User: How does a small protein hold on to a site where exposed strand edges and polar loops border a patch of hydrophobic side chains? The target is a DUF1934 domain-containing protein from Fructilactobacillus fructivorans, and the binder has 89 residues.

Target sequence: MTENEKTKKVQVEISTEINQDGNVERHHFEENGQLVTINGNRYLRYVEHVTGQPDVPVTYRIGKDSIRLTRAGENHLELHFKPNETIEDLYRTPYGNLKIGAHTTSIKQSKDAQTGLEIIEINYELYTNGQKVGDYRVKLQFKC

Starting binder: SDRVVNIKKEFTPPKEEEIVDGLKVVLKKLKLTIEFDDGGIVTSDKDVEEIIDKDGNIIERVVKQNITLKDASEDTFKLFLDISELFNF

Co-folded model of the target and the binder:
């Protein structure tokens, strides 16, 4: 029997820190999103809004030992996070493809039993052509 | 198939200068060179100036970027732009 939980509305706070050879950039978003559980995987979905840019649907599939990020912008981006593993994905554009690698250094999760606030922190390094692009830290905070 | 043959990233460490009333100017320089499988080479020289208040907030950011193309097709240039956006270059 396939168990599908009802989609729950959530408030999502997304903080990203990007460090490229000591150059640190930080981004922060607060979005209305959805959380649904399908066969043990939780899907956190929201739409990223940036003034002057098209909206970007974002999905995090949160599993027991891995997380998948999907960004459906002008080009489809898919990254797979699994602690202490480097997972390659193909980034397709109308002008050609490139291989990208995500090496996940850690995934930290916590959930407050009383408030229901859940925090997920993903620390990873991006690579292309065997070269490190930068260090990334993504913090997701959400509550039904 | 991967269209990128080589990437060279040259990042100059940020320089900070205090100007007035606890405001700082942070200067950053990044040079990115990508060689593509069609022989095209695209180079971006980016200068970034940020004004940061005493609380650490960026109140102004100015970017000056110069892009040089060598044997790069229009598609190769557009791919370079997609790569730069993807990796926050």
């Amino acid at each position: 029997m396939t168990e599908n939980e009802k989609t729950k509305k959530v408030q999502v706070e997304i903080s990203t820190e990007i460090n490229q050879d000591g150059n640190v950039e930080r981004h922060h978003f607060e979005e209305n999103g959805q959380l649904v559980t399908i066969n043990g995987n939780r899907y956190l979905r929201y739409v990223e809004h940036v003034t002057g840019q098209p909206d970007v649907p974002v999905t995090y599939r949160i599993g027991k030992d891995s997380i998948r990020l999907t960004r459906a912008g002008e080009n489809h981006l898919e990254l797979h996070f699994k602690p202490n593993e480097t997972i390659e994905d193909l980034y397709r554009t109308p002008y050609g493809n490139l291989k990208i690698g995500a090496h996940t250094t850690s995934i930290k999760q916590s959930k407050d039993a009383q408030t229901g606030l859940e925090i997920i922190e993903i620390n990873y390094e991006l690579y292309t052509n065997g070269q490190k692009v930068g260090d990334y830290r993504v913090k997701l905070q959400f509550k039904c | 198939s991967d269209r990128v043959v080589n990437i060279k990233k040259e990042f100059t460490p940020p320089k900070e200068e205090e100007i007035v009333d606890g405001l700082k100017v942070v200067l950053k320089k990044l040079k990115l060179t990508i060689e593509f499988d069609d022989g095209g080479i695209v180079t971006s020289d980016k200068d970034v100036e940020e004004i940061i208040d005493k609380d650490g907030n960026i109140i102004e950011r100015v970017v000056k970027q110069n892009i040089t193309l060598k044997d790069a097709s229009e598609d190769t240039f557009k791919l370079f732009l997609d790569i730069s956006e993807l990796f926050n270059f």

Expert: It has to cover nonpolar surface while replacing the hydrogen bonds that polar groups give up with water. All structures and binding effects described here are computed predictions, not laboratory measurements.

The binder's N-terminal loop and first strand run along the target's N97, N129 and Q131, while its helix lies across the target's Y95, Y91 and L98. Each variant is built on the running best and compared with it, beginning with this design.

User: What does R3→L + V5→D + L86→A do?

Expert: It ranks far lower, with no reliable binding pose. In the starting binder, R3 and V5 hydrogen-bond to the target's Y95 backbone and N129, and helix residue L86 touches target L77 and Y91. Alanine offers less nonpolar surface and aspartate suits strands poorly, but their effects cannot be separated.

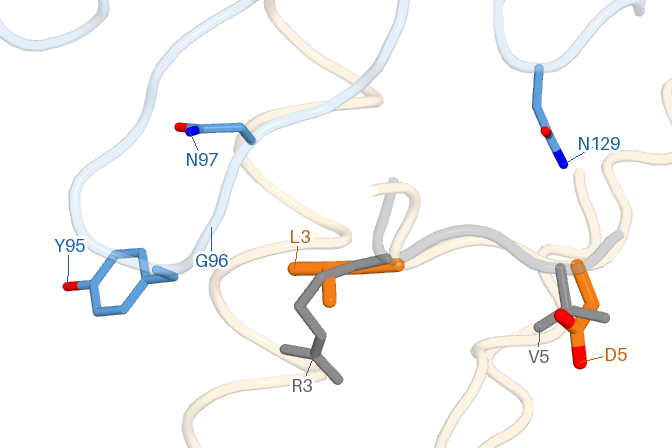
R3→L and V5→D near target Y95, G96, N97 and N129, with old side chains gray, new ones orange and target residues blue. These views use one predicted model apiece and draw its polar contacts as dashes; the discussion ignores those that don't recur across predictions.

User: And D75→E + L79→A + F87→Y, all in the helix?

Expert: This underperforms badly in silico, and its placement is uncertain. Originally D75 and L79 rest against target Y95, while F87 nestles among target L98, I100, L126, T128 and V133. Burying a hydroxyl there could be costly, as could shortening L79.

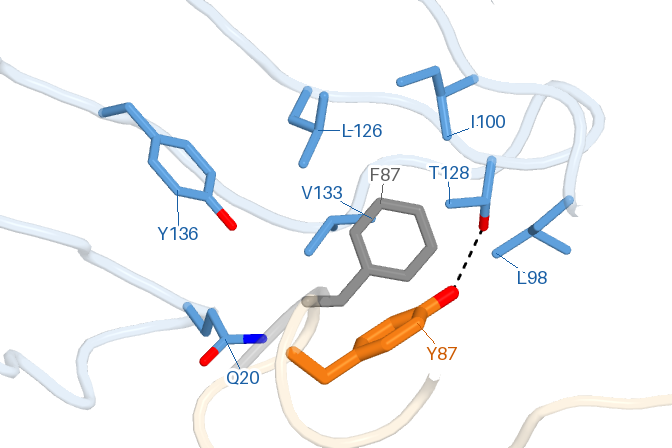
F87→Y among target L98, I100, L126 and V133.

User: What about R3→L + K78→Q?

Expert: It ranks lower. Q78 still touches target Y95, and L3 keeps the backbone pairing with target N97, but arginine's hydrogen bond to the Y95 backbone disappears. Binder V5 also loses its bond to target N129, suggesting a looser N-terminal segment.

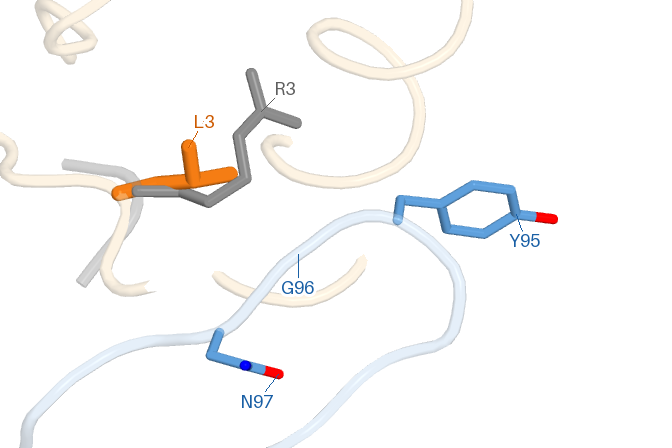
R3→L beside target Y95, G96 and N97.

User: How does T76→Q + D82→L + L86→V fare?

Expert: By the model, it is much less likely to bind. The changes affect D82, which hydrogen-bonds to target N75, L86, which meets target L77 and Y91, and T76, which has no steady partner. Without a dependable pose, the cause stays open.

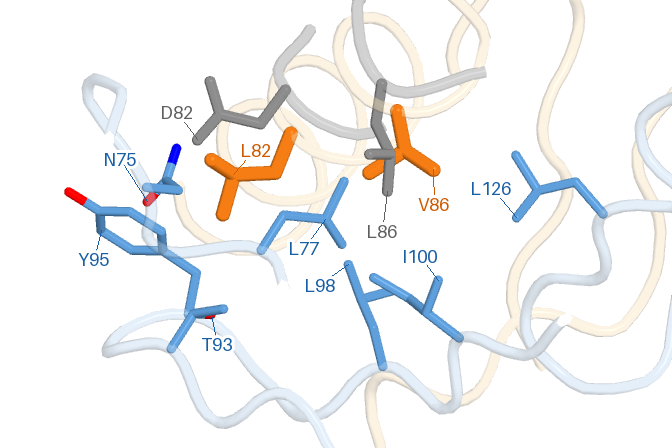
D82→L and L86→V near target N75, L77 and Y95.

User: What happens with I7→V + R61→N + F87→E?

Expert: The ranking falls sharply, and no convincing complex emerges. I7, which touches target T128, shrinks, and R61 gives up the charge that pairs with target E25. Glutamate at 87 would put a charge into hydrophobic surroundings, plausibly the largest cost.

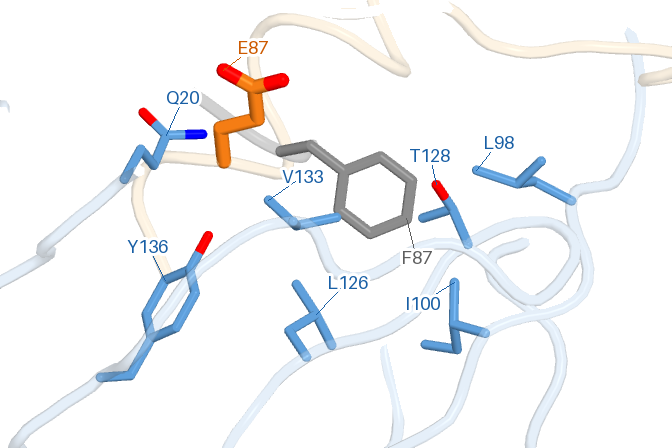
F87→E among target L98, I100, L126 and V133.

User: And F11→N + F87→Q?

Expert: It also ranks far lower, without a trustworthy pose. Amides replace both F11, which lies against target D21 and N23, and F87 in the hydrophobic patch. Even neutral polar groups may be poor substitutes for these rings.

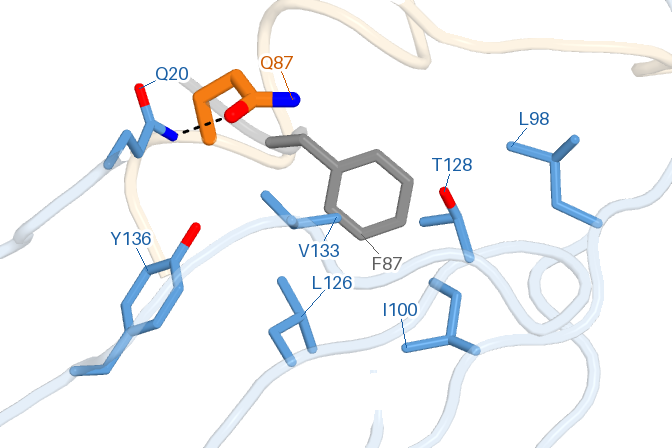
F87→Q among target L98, I100, L126 and V133.

User: What comes of F11→L + K28→R + L79→F?

Expert: It underperforms in silico. L11 touches target Q20 instead of D21, and R28 trades a hydrogen bond with target N23 for a salt bridge to E25. F79 extends to target N97 and L98, but binder D82 now sits near target E74, a possible repulsion.

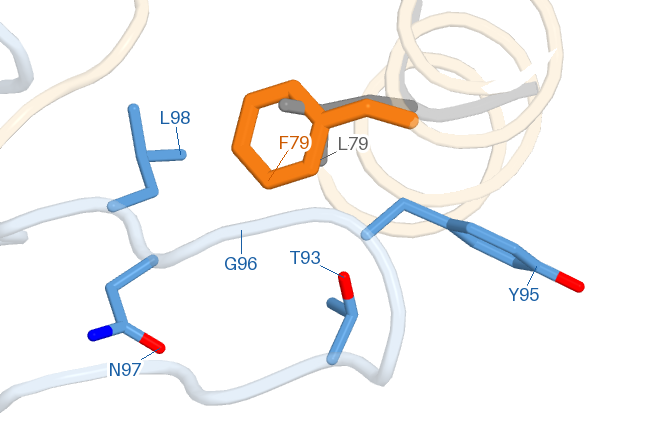
L79→F against target T93, Y95 and L98.

User: How about D2→K + D82→E + F89→Y?

Expert: The model makes it less likely to bind. K2 loses aspartate's hold on target L98 and K99, perhaps because two lysines repel, and Y89 leaves target V133. E82 keeps the hydrogen bond to target N75 but brings its negative charge close to E74.

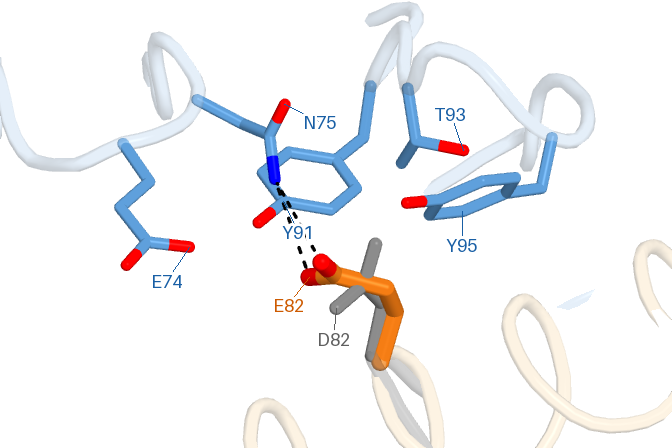
D82→E near target E74, N75 and Y95.

User: What does K9→L + D82→L give?

Expert: It outperforms the starting design in silico and becomes the running best. On the first strand, L9 gives up a salt bridge with target D21 and leans against V133. On the helix, L82 exchanges the hydrogen bond to target N75 for contact with T93 and Y95. Covering these surfaces may be worth more than exposed polar bonds, though neither change is tested alone.

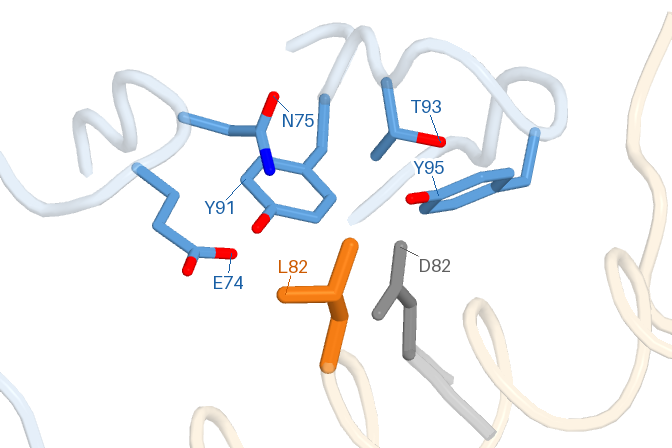
D82→L near target N75, T93 and Y95.

User: And L9→Q + L79→F + E85→K?

Expert: It ranks about level, so the running best stays. Q9 still touches target V133 and hydrogen-bonds to the K132 backbone, and F79 spreads onto target G96, N97 and L98. K85 loses both a salt bridge with target R71 and a like-charge encounter with E48. Gains and losses may cancel.

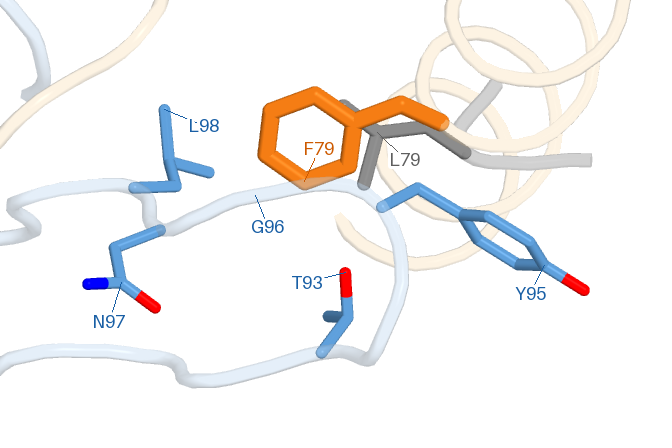
L79→F against target T93, Y95, G96 and L98.

User: What about E60→K + N66→I + L86→V?

Expert: It ranks far higher and is the new running best. V86 keeps target L77 and Y91 but no longer reaches I100, while binder N6 gains a hydrogen bond to target Q131. Neither K60 nor I66 steadily touches the target, so contacts explain little; isoleucine may stabilize the binder's fifth strand. L82 and V86 also appeared in the poorly ranked variant with T76→Q, which casts suspicion on that change, although the backgrounds differ.

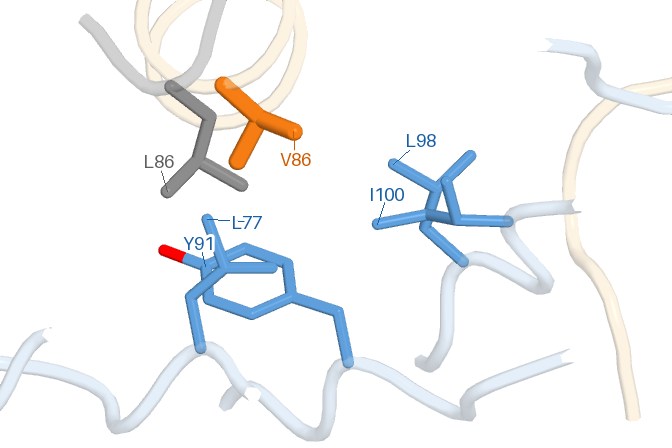
L86→V near target L77, Y91 and I100.

User: How does N6→D + L82→F compare?

Expert: It ranks lower. D6 loses the hydrogen bond to target Q131, while F82 reaches beyond target T93 and Y95 to E74, N75 and P94. The wider footprint apparently fails to offset losses along the first strand, including V5's bond to target N129.

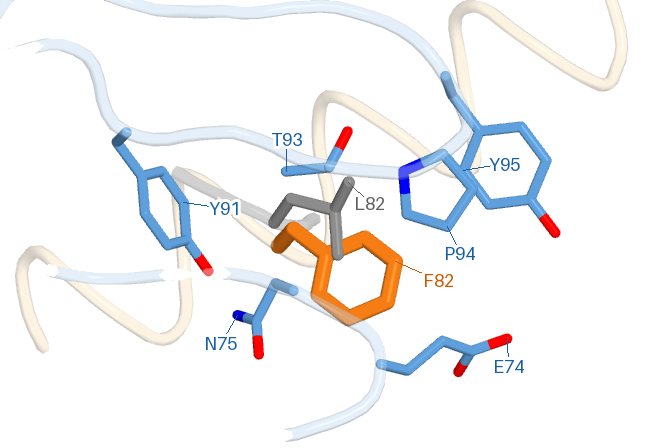
L82→F near target E74, N75, T93 and Y95.

User: And P13→V + L27→N + T76→N?

Expert: This is far less likely to bind, by the model. None of the original residues steadily touches the target, and only V13 gains a partner, target N23. Yet binder D2 and R3 lose bonds to target K99 and N97, so the changes may disturb the binder's own shape.

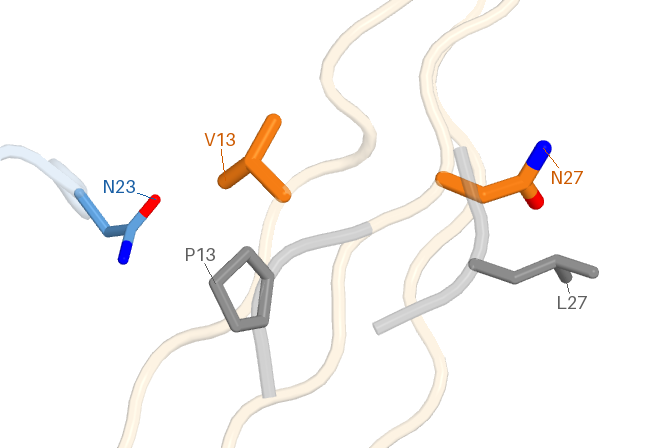
P13→V and L27→N, with target N23.

User: What does L9→V + K78→Y + V86→N do?

Expert: It underperforms heavily in silico, with no credible pose. L9, which touches target Q20 and V133, is shortened, and a ring replaces K78 beside target Y95. Asparagine at 86 would bring a polar group to target L77 and Y91, a likely mismatch.

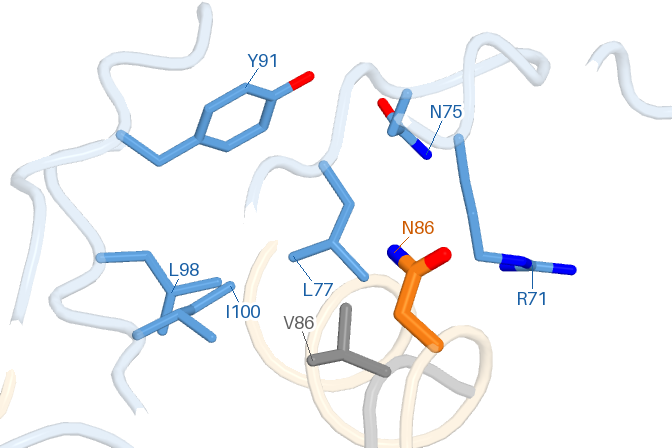
V86→N near target L77, Y91 and L98.

User: What about P13→V + L81→P?

Expert: It ranks lower. V13 only grazes target N23, and position 81 makes no steady contact before or after, though proline tends to disrupt helices. Binder F11 loses its hold on target D21, possibly because the nearby loop shifts.

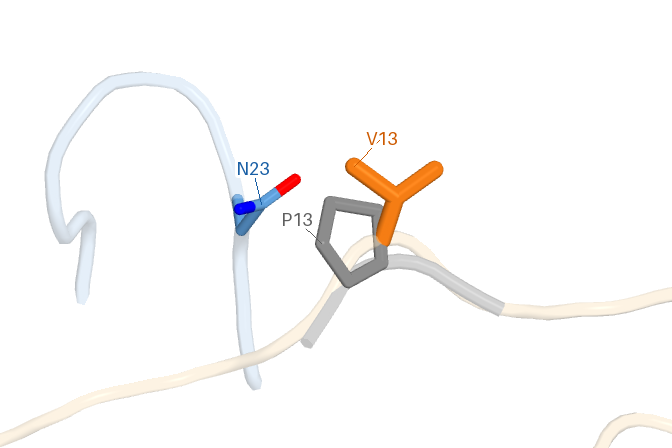
P13→V near target N23, with the old binder laid onto the new pose.

User: And P13→V + N88→G?

Expert: The ranking drops a long way. V13 again just brushes target N23, and G88 swaps contact with target I18 for a backbone hydrogen bond to H27. Binder N6 and F11 lose their bonds to target Q131 and D21. Glycine's flexibility may let the interface slip.

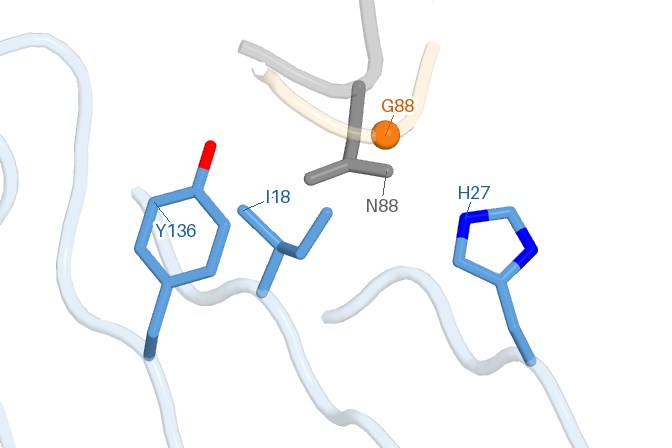
N88→G near target I18, H27 and Y136.

User: How does K78→R + L79→V + V86→Y turn out?

Expert: By the model, binding is much less likely. R78 adds a hydrogen bond to target Y95, but V79 no longer reaches T93 or G96, and Y86 trades target Y91 for L126. The bulky ring may reseat the helix, and binder D2 and R3 also lose hydrogen bonds.

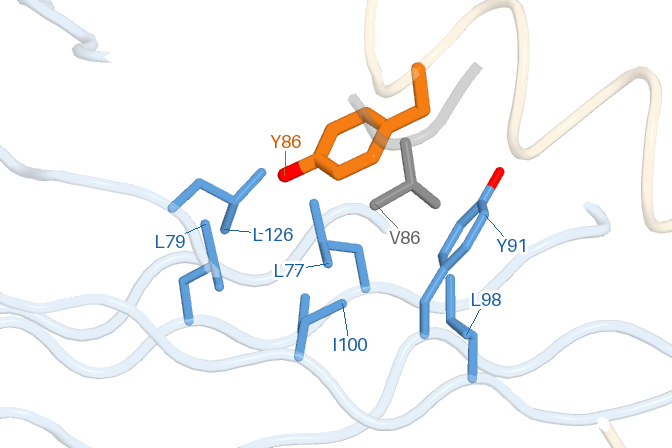
V86→Y near target L77, Y91 and L126.

User: What happens with V5→T + I7→Q + N88→F?

Expert: It ranks far lower. Q7 adds hydrogen bonds to target T128, but T5 loses the backbone bond to N129, and F88 touches target Q20 instead of I18. Binder F87 also parts from target L98, so new polar bonds may come at the expense of hydrophobic fit.

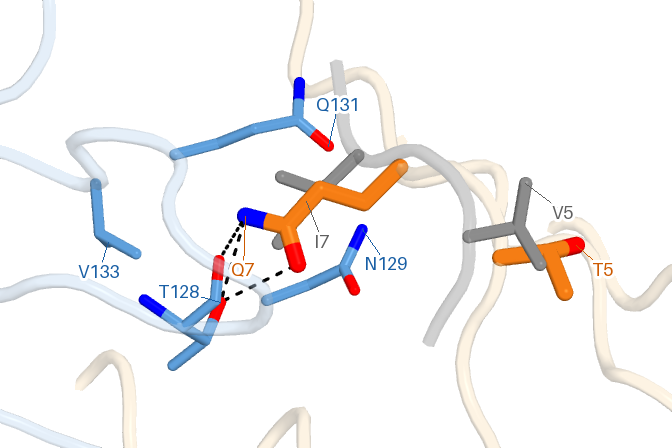
I7→Q and V5→T beside target T128, N129 and Q131.

User: And D45→N + N88→G?

Expert: It underperforms by a wide margin in silico. Position 45 has no steady target contact either way. G88 again leaves target I18 for H27, and the same N6 and F11 bonds vanish. That repetition implicates the glycine, without isolating it.

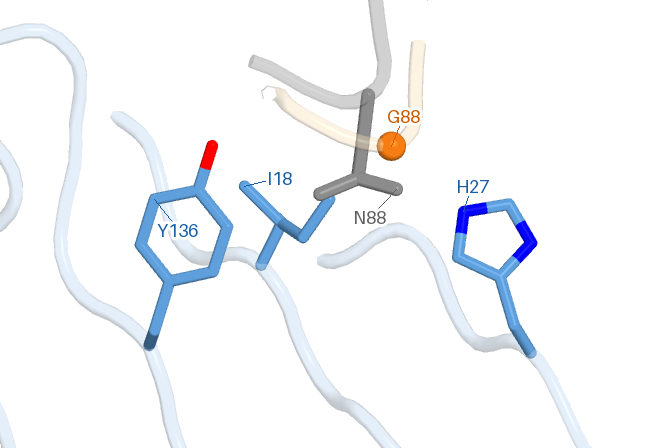
N88→G near target I18, H27 and Y136.

User: Which design is best overall?

Expert: The one carrying K9→L + E60→K + N66→I + D82→L + L86→V. It ranks far above the start, and its predicted interface is confident.

Final binder: SDRVVNIKLEFTPPKEEEIVDGLKVVLKKLKLTIEFDDGGIVTSDKDVEEIIDKDGNIIKRVVKQIITLKDASEDTFKLFLLISEVFNF

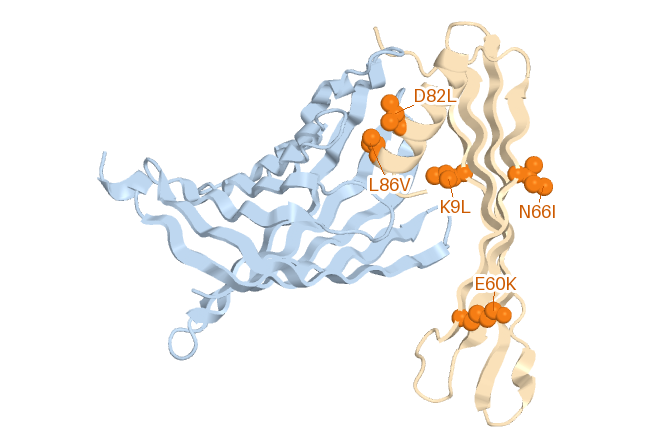
The final complex, with the target pale blue, the binder pale orange and side chains that differ from the start as orange spheres.

User: What does this target want from a binder?

Expert: The predictions favor a helix with a well-fitted nonpolar face. That means phenylalanine at 87 against target L98, L126 and V133, isoleucine at 83 against L98, a compact aliphatic residue at 86 against L77 and Y91, and leucines at 79 and 82 against T93 and Y95. Phenylalanine at 79 may be tolerated.

Alongside the helix, they favor keeping binder D2, R3, V5, N6 and I7 hydrogen-bonded to target K99, N97, N129 and Q131, often through the backbone. An uncharged residue at 9 suits target V133, while binder F11, K28, R61 and N88 hold target D21, N23, E25 and I18.

Because the changes come in groups, the cautions are inferences. The predictions disfavor polar groups at 87, asparagine or tyrosine at 86, small residues at 79, glycine at 88 and negative charge near target E74. Replacing binder P13 or T76 also accompanies lower rankings, so even positions away from the contact surface deserve care.